# Reshaping a nanobody against a phage head-tail adaptor

A valine, flanked by a glycine and a second valine, sits in a greasy stretch of strand on our target, a phage head-tail adaptor from a marine sediment metagenome. The sequence may cover just one domain of the protein.

Target: MGISTRFLNRDVEVKRLTYSGTPKKGVFGVVATFKGYLRPLTEVQASANGFQFGQGFSLLADESADIKESDEITIEGKKYKVQGVANHDRGGLQHKRAILSLPEKQ

Starting nanobody: QVQLVESGGGLVQPGGSLRLSCAASGFILSRYAVNWYRQVPGQGLEWVTSILRDGKTNYADSVKGRFTVSRDNPKSTVSLQMNSLKPEDTGVYYCMAINPDVDGDVHWGQGTQVTVSS

Predicted starting complex, target first:
């Protein structure tokens, strides 16, 4: 059972790194879109998770959302890197929580 | 055995149309998201559009409103309808199939040339 969609009001685009034999390079491809609920981590939460100061976010999504560690996420034109994904079951309401960071330059 | 093959490229005048096809054999295309890229000489690959397993589509701003991607899972094909073509649309077009459930399960086509010139 998934969570109510009325809270998941941000459009999320997921890109995943792939490798090509021709052309021979890593290339991001869009693999999923879904609705999510984005909020920043507090400074303490970001630090506790090993993120740079002011660089951490939490994304709540339905259990069916196709999102994995190392994916690149776009929400309203802004890019994030997926640092980890956890599945949760709270009272029979299954959902995913992804921890995001802003991409480093370089 | 396992193949993903583009077709339908060619030479067309500005304002013209082309329809590209991406055909899969040896695997179940309905399990894959499909992305289209193009490569312009002297530049890297540019993402153009995607069609997800559930049929949802996404487009680069540069092609939105002019290009339409569609899939026909029983025929194991994805099509890219390109209308109102411009010289800047010239390039080699590649389709790529990615299975989001299996790491590394990716297939690339060999590419088809599209040239928009008067």
């Amino acid at each position: 059972m998934g969570i109510s969609t009325r809270f998941l009001n941000r459009d999320v685009e997921v890109k995943r790194l792939t490798y090509s034999g021709t052309p021979k390079k890593g290339v991001f491809g869009v693999v999923a879109t879904f609705k999510g609920y984005l909020r920043p981590l507090t400074e303490v939460q970001a630090s506790a998770n090993g993120f740079q100061f002011g660089q951490g976010f939490s994304l709540l999504a339905d259990e069916s959302a196709d999102i994995k560690e190392s994916d690149e996420i776009t929400i309203e034109g802004k890019k994030y890197k997926v640092q980890g994904v956890a599945n949760h079951d709270r009272g029979g309401l299954q959902h995913k929580r992804a921890i995001l960071s802003l991409p480093e330059k370089q | 055995q396992v193949q993903l093959v583009e077709s339908g490229g060619g030479l067309v005048q500005p304002g013209g149309s082309l329809r590209l096809s991406c055909a899969a054999s040896g695997f179940i295309l309905s399990r894959y998201a499909v992305n289209w890229y193009r490569q312009v000489p002297g530049q890297g690959l540019e993402w153009v559009t995607s069609i997800l397993r559930d049929g949802k589509t996404n487009y680069a701003d540069s092609v939105k409103g002019r290009f339409t991607v569609s899939r026909d899972n029983p025929k194991s094909t994805v099509s890219l309808q390109m209308n109102s073509l411009k010289p800047e649309d010239t390039g080699v077009y590649y389709c790529m199939a990615i299975n989001p459930d299996v790491d590394g399960d990716v297939h690339w086509g060999q590419g088809t040339q599209v040239t928009v010139s008067s």

Every structure and outcome here is a computer model's prediction, and none is measured. Residues are numbered sequentially along each chain, not by an antibody scheme. Each step swaps nanobody residues and is compared with the baseline, the best design so far. The starting baseline has no reliably modelled position on the target.

## Step 1: P100->E

P100->E, in CDR3, is predicted to weaken binding. Glutamate trades proline's rigid ring for a flexible, negative side chain. Neither version docks convincingly, so there are no trustworthy contacts to explain the decline.

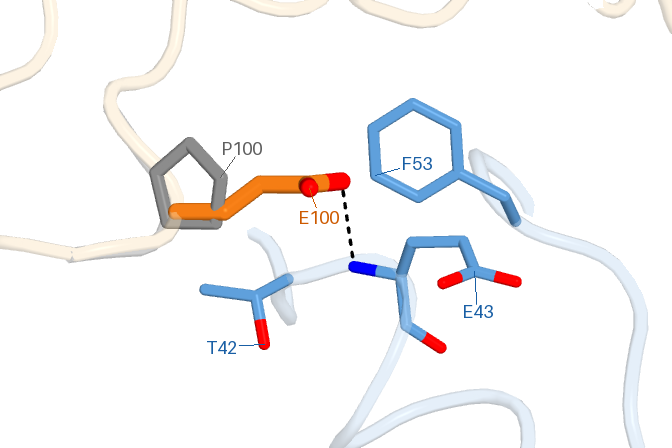
P100->E near target T42, E43 and F53, with the old binder overlaid on the new pose, the old side chain gray, the new one orange and target residues blue. Throughout, dashed lines are the polar contacts of just the one model drawn; the discussion ignores those that don't recur across predictions.

## Step 2: R53->N

The CDR2 swap R53->N is predicted to be deleterious. It replaces a long, positive side chain with a short, neutral amide. The nanobody's placement stays uncertain, leaving the cause unknown.

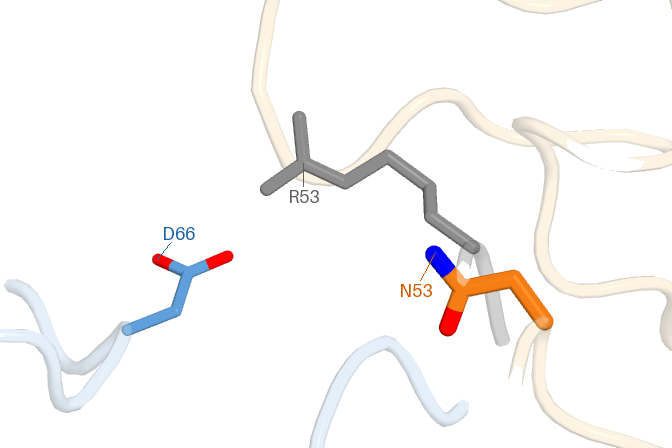
R53->N, shown with target D66.

## Step 3: K56->N + I98->W

Together, K56->N + I98->W are predicted to weaken binding. The first removes a charge from CDR2, and the second puts a bulky aromatic ring in CDR3. No dependable interface appears, and the two effects cannot be separated.

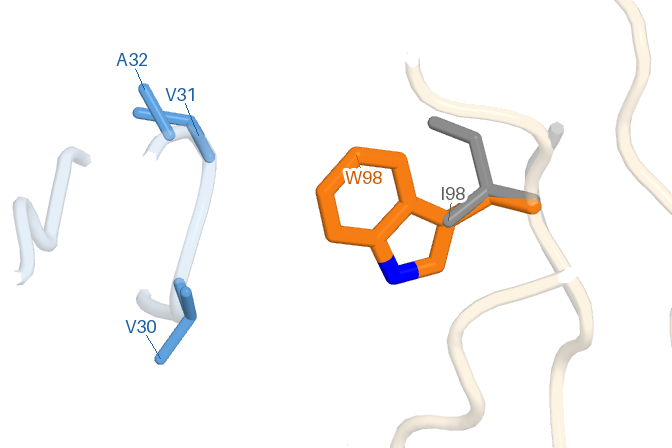
I98->W near target V30, V31 and A32, with the old binder overlaid on the new pose.

## Step 4: N58->Y

With N58->Y in CDR2, predicted binding weakens. Tyrosine offers much more surface than asparagine, but the model still cannot settle the nanobody on the target, and contacts supply no reason.

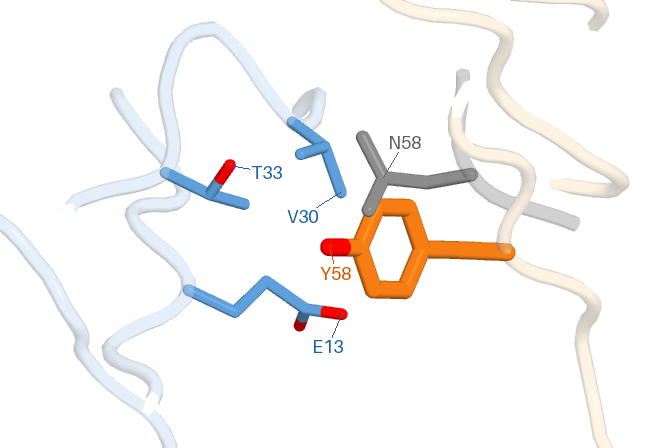
N58->Y beside target E13, V30 and T33.

## Step 5: S50->V + L52->N

The pair S50->V + L52->N is predicted to be deleterious. These CDR2 swaps make one position greasier and the other more polar. The docking remains unresolved, and either swap, or both, could be responsible.

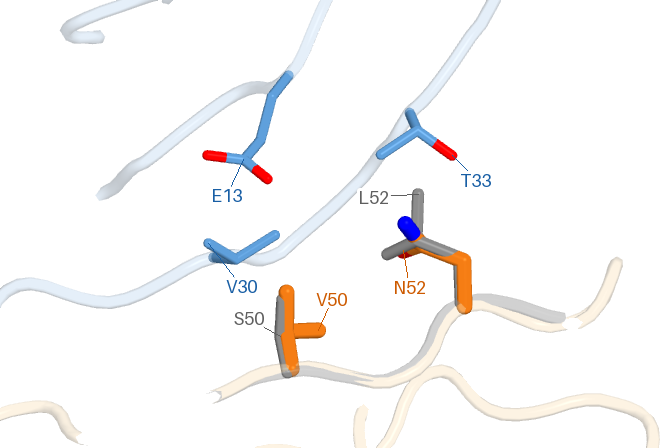
S50->V + L52->N near target E13, V30 and T33, with the old binder overlaid on the new pose.

## Step 6: N35->D

Weaker binding is predicted for N35->D in CDR1. Aspartate keeps asparagine's shape but adds a negative charge and gives up a hydrogen-bond donor. Without a credible complex, we cannot tell which change matters.

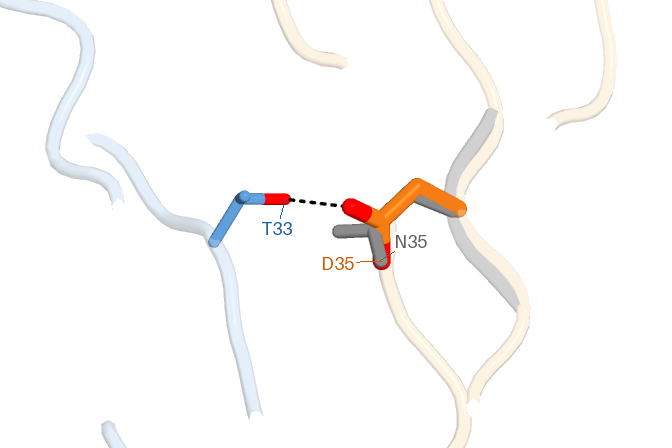
N35->D near target T33, with the old binder overlaid on the new pose.

## Step 7: N58->G + P100->K

Combining N58->G + P100->K is predicted to weaken binding. CDR2 loses a side chain while CDR3 gains a positive charge, and both may become more flexible. Again there is no reliable placement from which to read a cause.

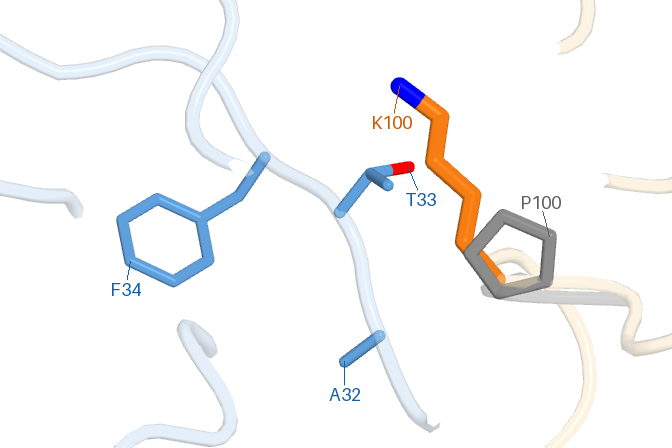
P100->K near target A32, T33 and F34, with the old binder overlaid on the new pose.

## Step 8: N35->V

N35->V is predicted to be deleterious. Valine's side chain is nonpolar and cannot form hydrogen bonds. Like aspartate at this CDR1 position, it does worse than asparagine without producing an interface we can interpret.

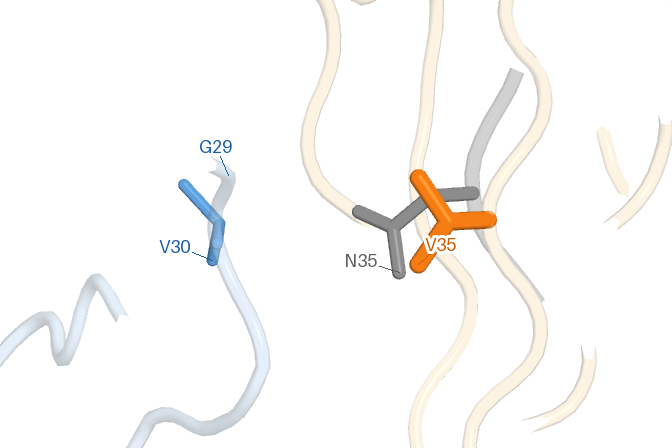
N35->V beside target G29 and V30.

## Step 9: N58->V

N58->V is predicted to strengthen binding greatly. The nanobody now settles into a well-defined position, with V58 of CDR2 resting against target E13.

Although glutamate ends in a charge, its stem offers nonpolar surface. A compact, branched side chain may suit that surface better than polar asparagine or the bulky tyrosine of step 4. Valine also favors strand geometry, which could steady the nanobody here. V58 is carried forward in the new baseline.

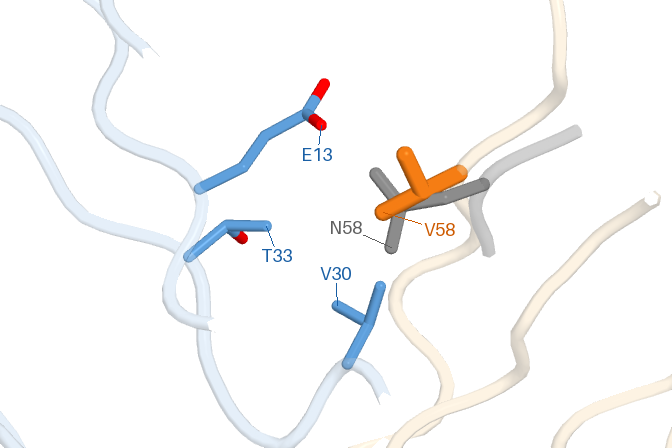
N58->V beside target E13, V30 and T33.

## Step 10: V102->I

The CDR3 swap V102->I is predicted to be roughly neutral. Neither side chain makes lasting contact with the target, so the extra carbon probably has nothing to engage. The baseline keeps V102.

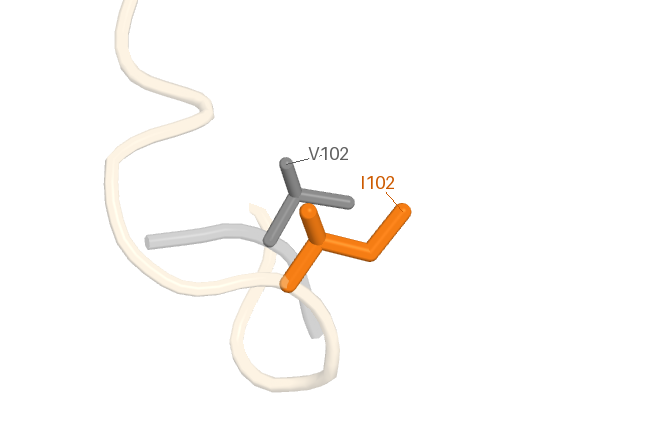
V102->I, with no target residue close enough to be drawn.

## Step 11: K56->Y

A large loss of binding is predicted for K56->Y. In the baseline, this CDR2 lysine only grazes target T33, yet with tyrosine the defined docking disappears. So light a contact does not explain the loss, though a stiff ring may be hard to accommodate here. K56 stays.

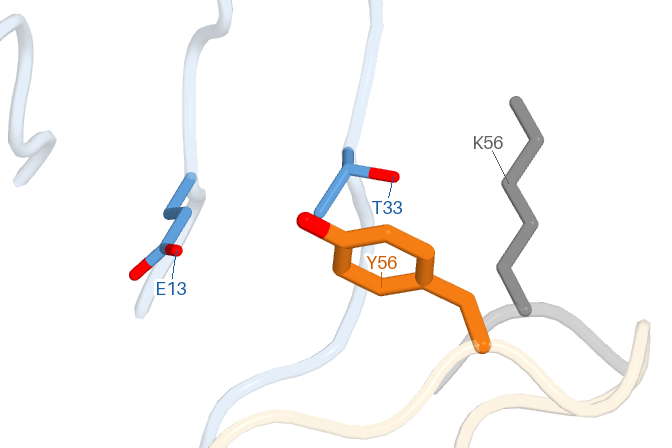
K56->Y near target E13 and T33.

## Step 12: P100->R

P100->R is predicted to be strongly deleterious. The baseline's proline lies against target V31, while its backbone hydrogen-bonds to target R16 and K68. With arginine, the model no longer places the nanobody reliably.

Proline restricts backbone rotation, and may hold CDR3 in a shape that fits this surface. That idea is also consistent with the glutamate and lysine variants, so a particular charge need not be the cause. P100 is retained.

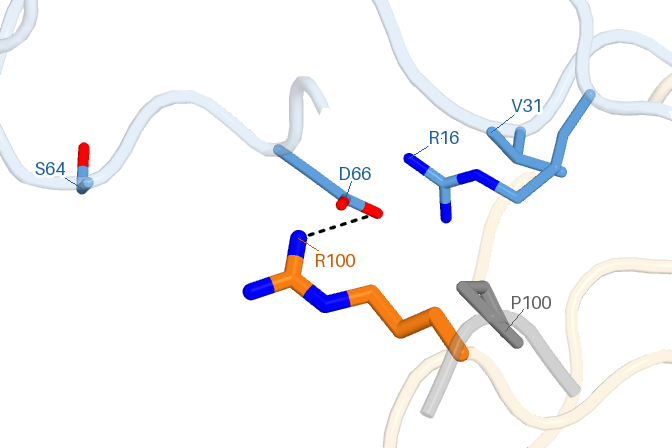
P100->R among target R16, V31, S64 and D66.

## Step 13: V106->F

V106->F, in CDR3, is predicted to be beneficial. Valine touches target T18, whereas phenylalanine reaches both T18 and Y19. The broad ring probably covers more of this strand's surface.

Other contacts appear too. Nanobody R53 forms a salt bridge with target D66, nanobody I98 leans on target R16, and framework W108 hydrogen-bonds to the backbone of target Y19. The gain may therefore reflect a wider adjustment of the fit. F106 joins V58 in the baseline.

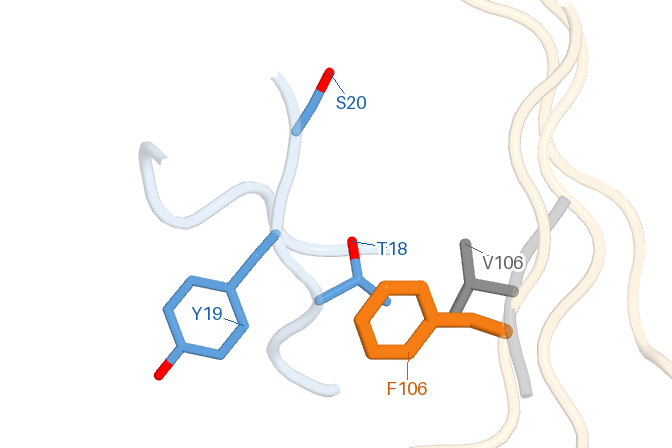
V106->F beside target T18, Y19 and S20.

## Step 14: P100->Q

P100->Q is predicted to weaken binding sharply. Glutamine preserves the backbone hydrogen bonds to target R16 and K68 and the contact with V31. It even adds hydrogen bonds to the target's V31 backbone and to D66, which it also rests against.

Elsewhere, nanobody R53 loses its salt bridge to target D66, and nanobody I98 parts from target R16. New local bonds apparently fail to make up for a disturbed fit, perhaps because proline no longer constrains the loop. The baseline is unchanged.

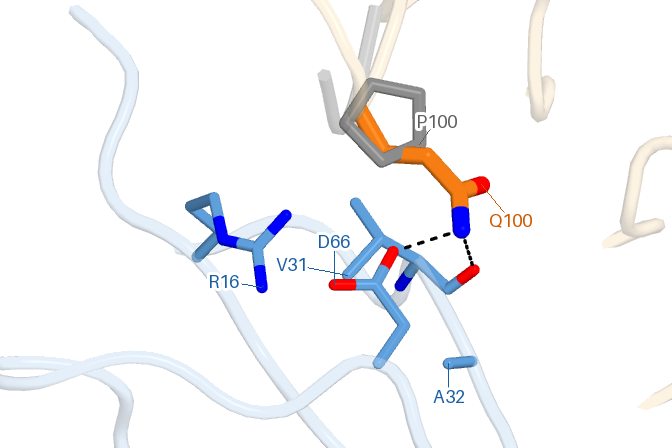
P100->Q among target R16, V31, A32 and D66.

## Step 15: L52->N

On its own, L52->N is predicted to be highly deleterious. The CDR2 leucine lies across target V30, V31, A32 and T33, a largely nonpolar stretch. With asparagine, the nanobody has no dependable position.

The side chains are similar in size, which points to polarity as the likely problem. An amide would give up water on burial and find few partners on this surface. L52 stays.

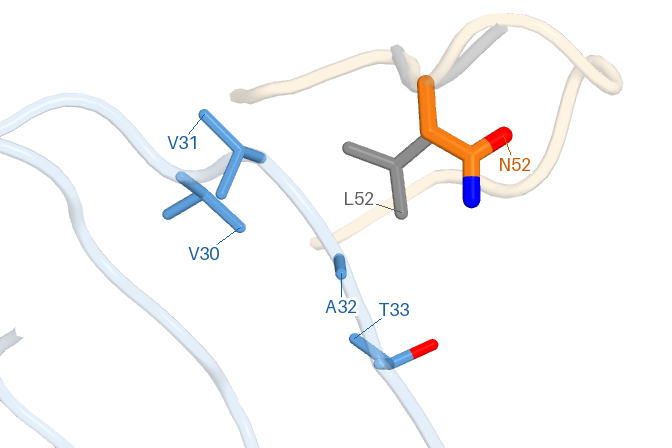
L52->N near target V30, V31, A32 and T33, with the variant overlaid on the earlier design's pose.

## Step 16: S50->G + G104->Q

Made together, S50->G + G104->Q are predicted to strengthen binding. In CDR2, serine presses against target V30, which glycine only brushes. In CDR3, G104 has no persistent contact, but Q104 hydrogen-bonds to the backbone of target L17 and Y19.

Nanobody N35 now meets target V30, W47 meets target K15, and V58 regains its contact with target E13. Meanwhile, the salt bridges from nanobody R53 to target D66 and from nanobody D103 to target K68 disappear, as does the backbone bond from P100 to target K68.

Removing serine may make room around target V30, while glutamine's amide suits exposed strand backbone. Neither swap is tested alone, so the credit belongs to the pair, and both enter the baseline.

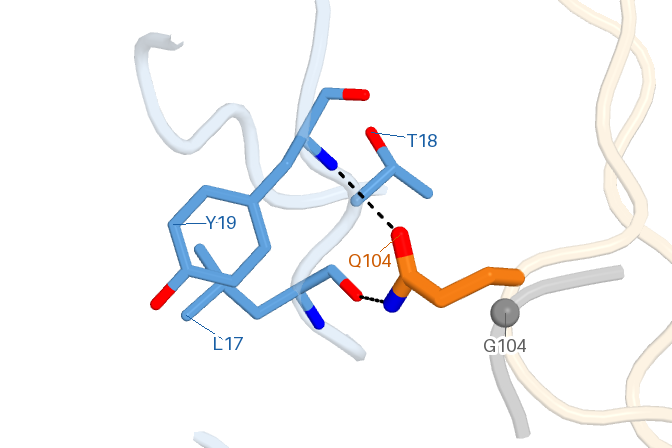
G104->Q beside target L17, T18 and Y19.

## Step 17: L52->Y + I98->D

For L52->Y + I98->D, the prediction is much weaker binding. In the baseline, L52 covers the target from V30 to T33, and I98 sits against target T18 and V31. The variant loses its defined placement altogether.

Tyrosine may be too large for leucine's space, and aspartate brings a charge to a mostly nonpolar contact. Either could account for the result, and neither swap is kept.

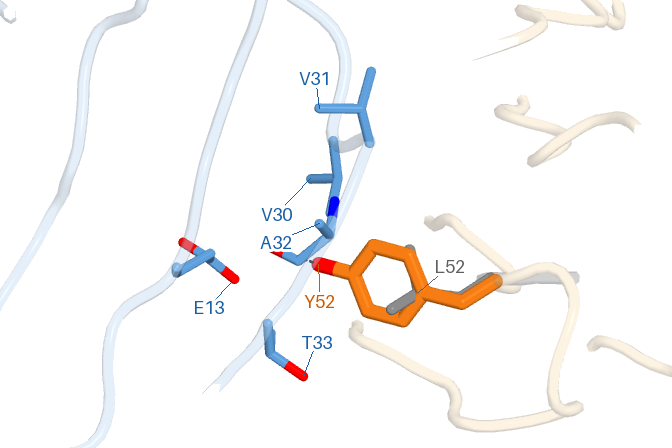
L52->Y near target E13, V30, V31, A32 and T33.

## Step 18: P100->Y

P100->Y is predicted to be deleterious. Proline touches target V31 and makes a backbone hydrogen bond to target R16. Tyrosine loses that bond, although it lies against target R16, V30 and V31 and hydrogen-bonds to the backbone of target G29.

Nanobody N35 and W47 also lose contact with target V30, and nanobody L45 with target V27. As with glutamine, local gains come with losses elsewhere, again suggesting that proline helps set the overall fit. P100 remains.

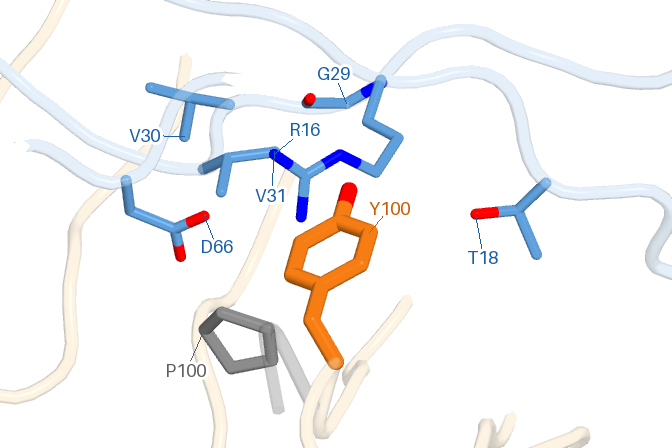
P100->Y among target R16, T18, G29, V30, V31 and D66.

## What the target wants

The best design is the baseline from step 16, carrying S50->G + N58->V + G104->Q + V106->F. Its interface is confidently modelled, and it is predicted to bind far more strongly than the starting nanobody.

Final sequence: QVQLVESGGGLVQPGGSLRLSCAASGFILSRYAVNWYRQVPGQGLEWVTGILRDGKTVYADSVKGRFTVSRDNPKSTVSLQMNSLKPEDTGVYYCMAINPDVDQDFHWGQGTQVTVSS

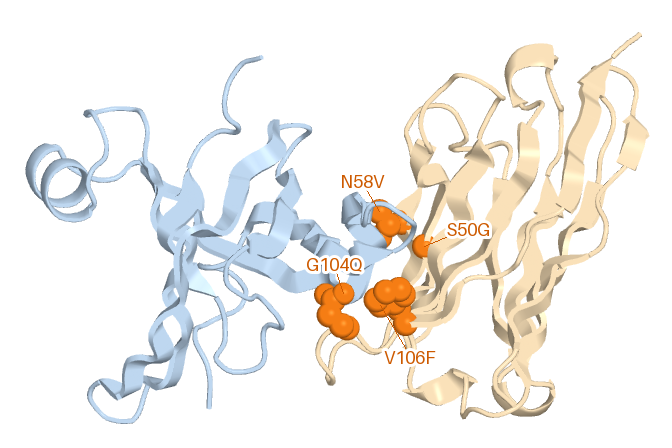
The final complex, with the target pale blue, the nanobody pale orange and side chains that differ from the start as orange spheres.

The predictions favor nonpolar cover for the target's strands, centered on V30 and V31. On the nanobody, this means leucine at 52, a compact valine at 58 against target E13 and V30, and a broad ring at 106 against target T18 and S20. Nanobody I98 adds cover for target T18 and V31. Framework residues, never varied here, extend the interface: Y37, L45 and W108 meet target V27, and W47 meets target K15 and V30.

The favored polar contacts mostly go to target backbone. Nanobody N35 bonds to target V30, Y37 to target F28, and Q104 to target L17 and Y19, with Q104 supported only alongside glycine at 50. Proline at 100, touching target V31 and bonding through its backbone to target R16, outperforms every replacement tried.

The predictions disfavor replacing that proline, making position 52 polar, putting tyrosine at 56, or combining bulk at 52 with charge at 98. Nanobody D101 sits near the like charge of target D66, a possible repulsion that remains untested. Salt bridges to target D66 and K68 appear dispensable, and the modelled gains mainly accompany a closer fit to the strands.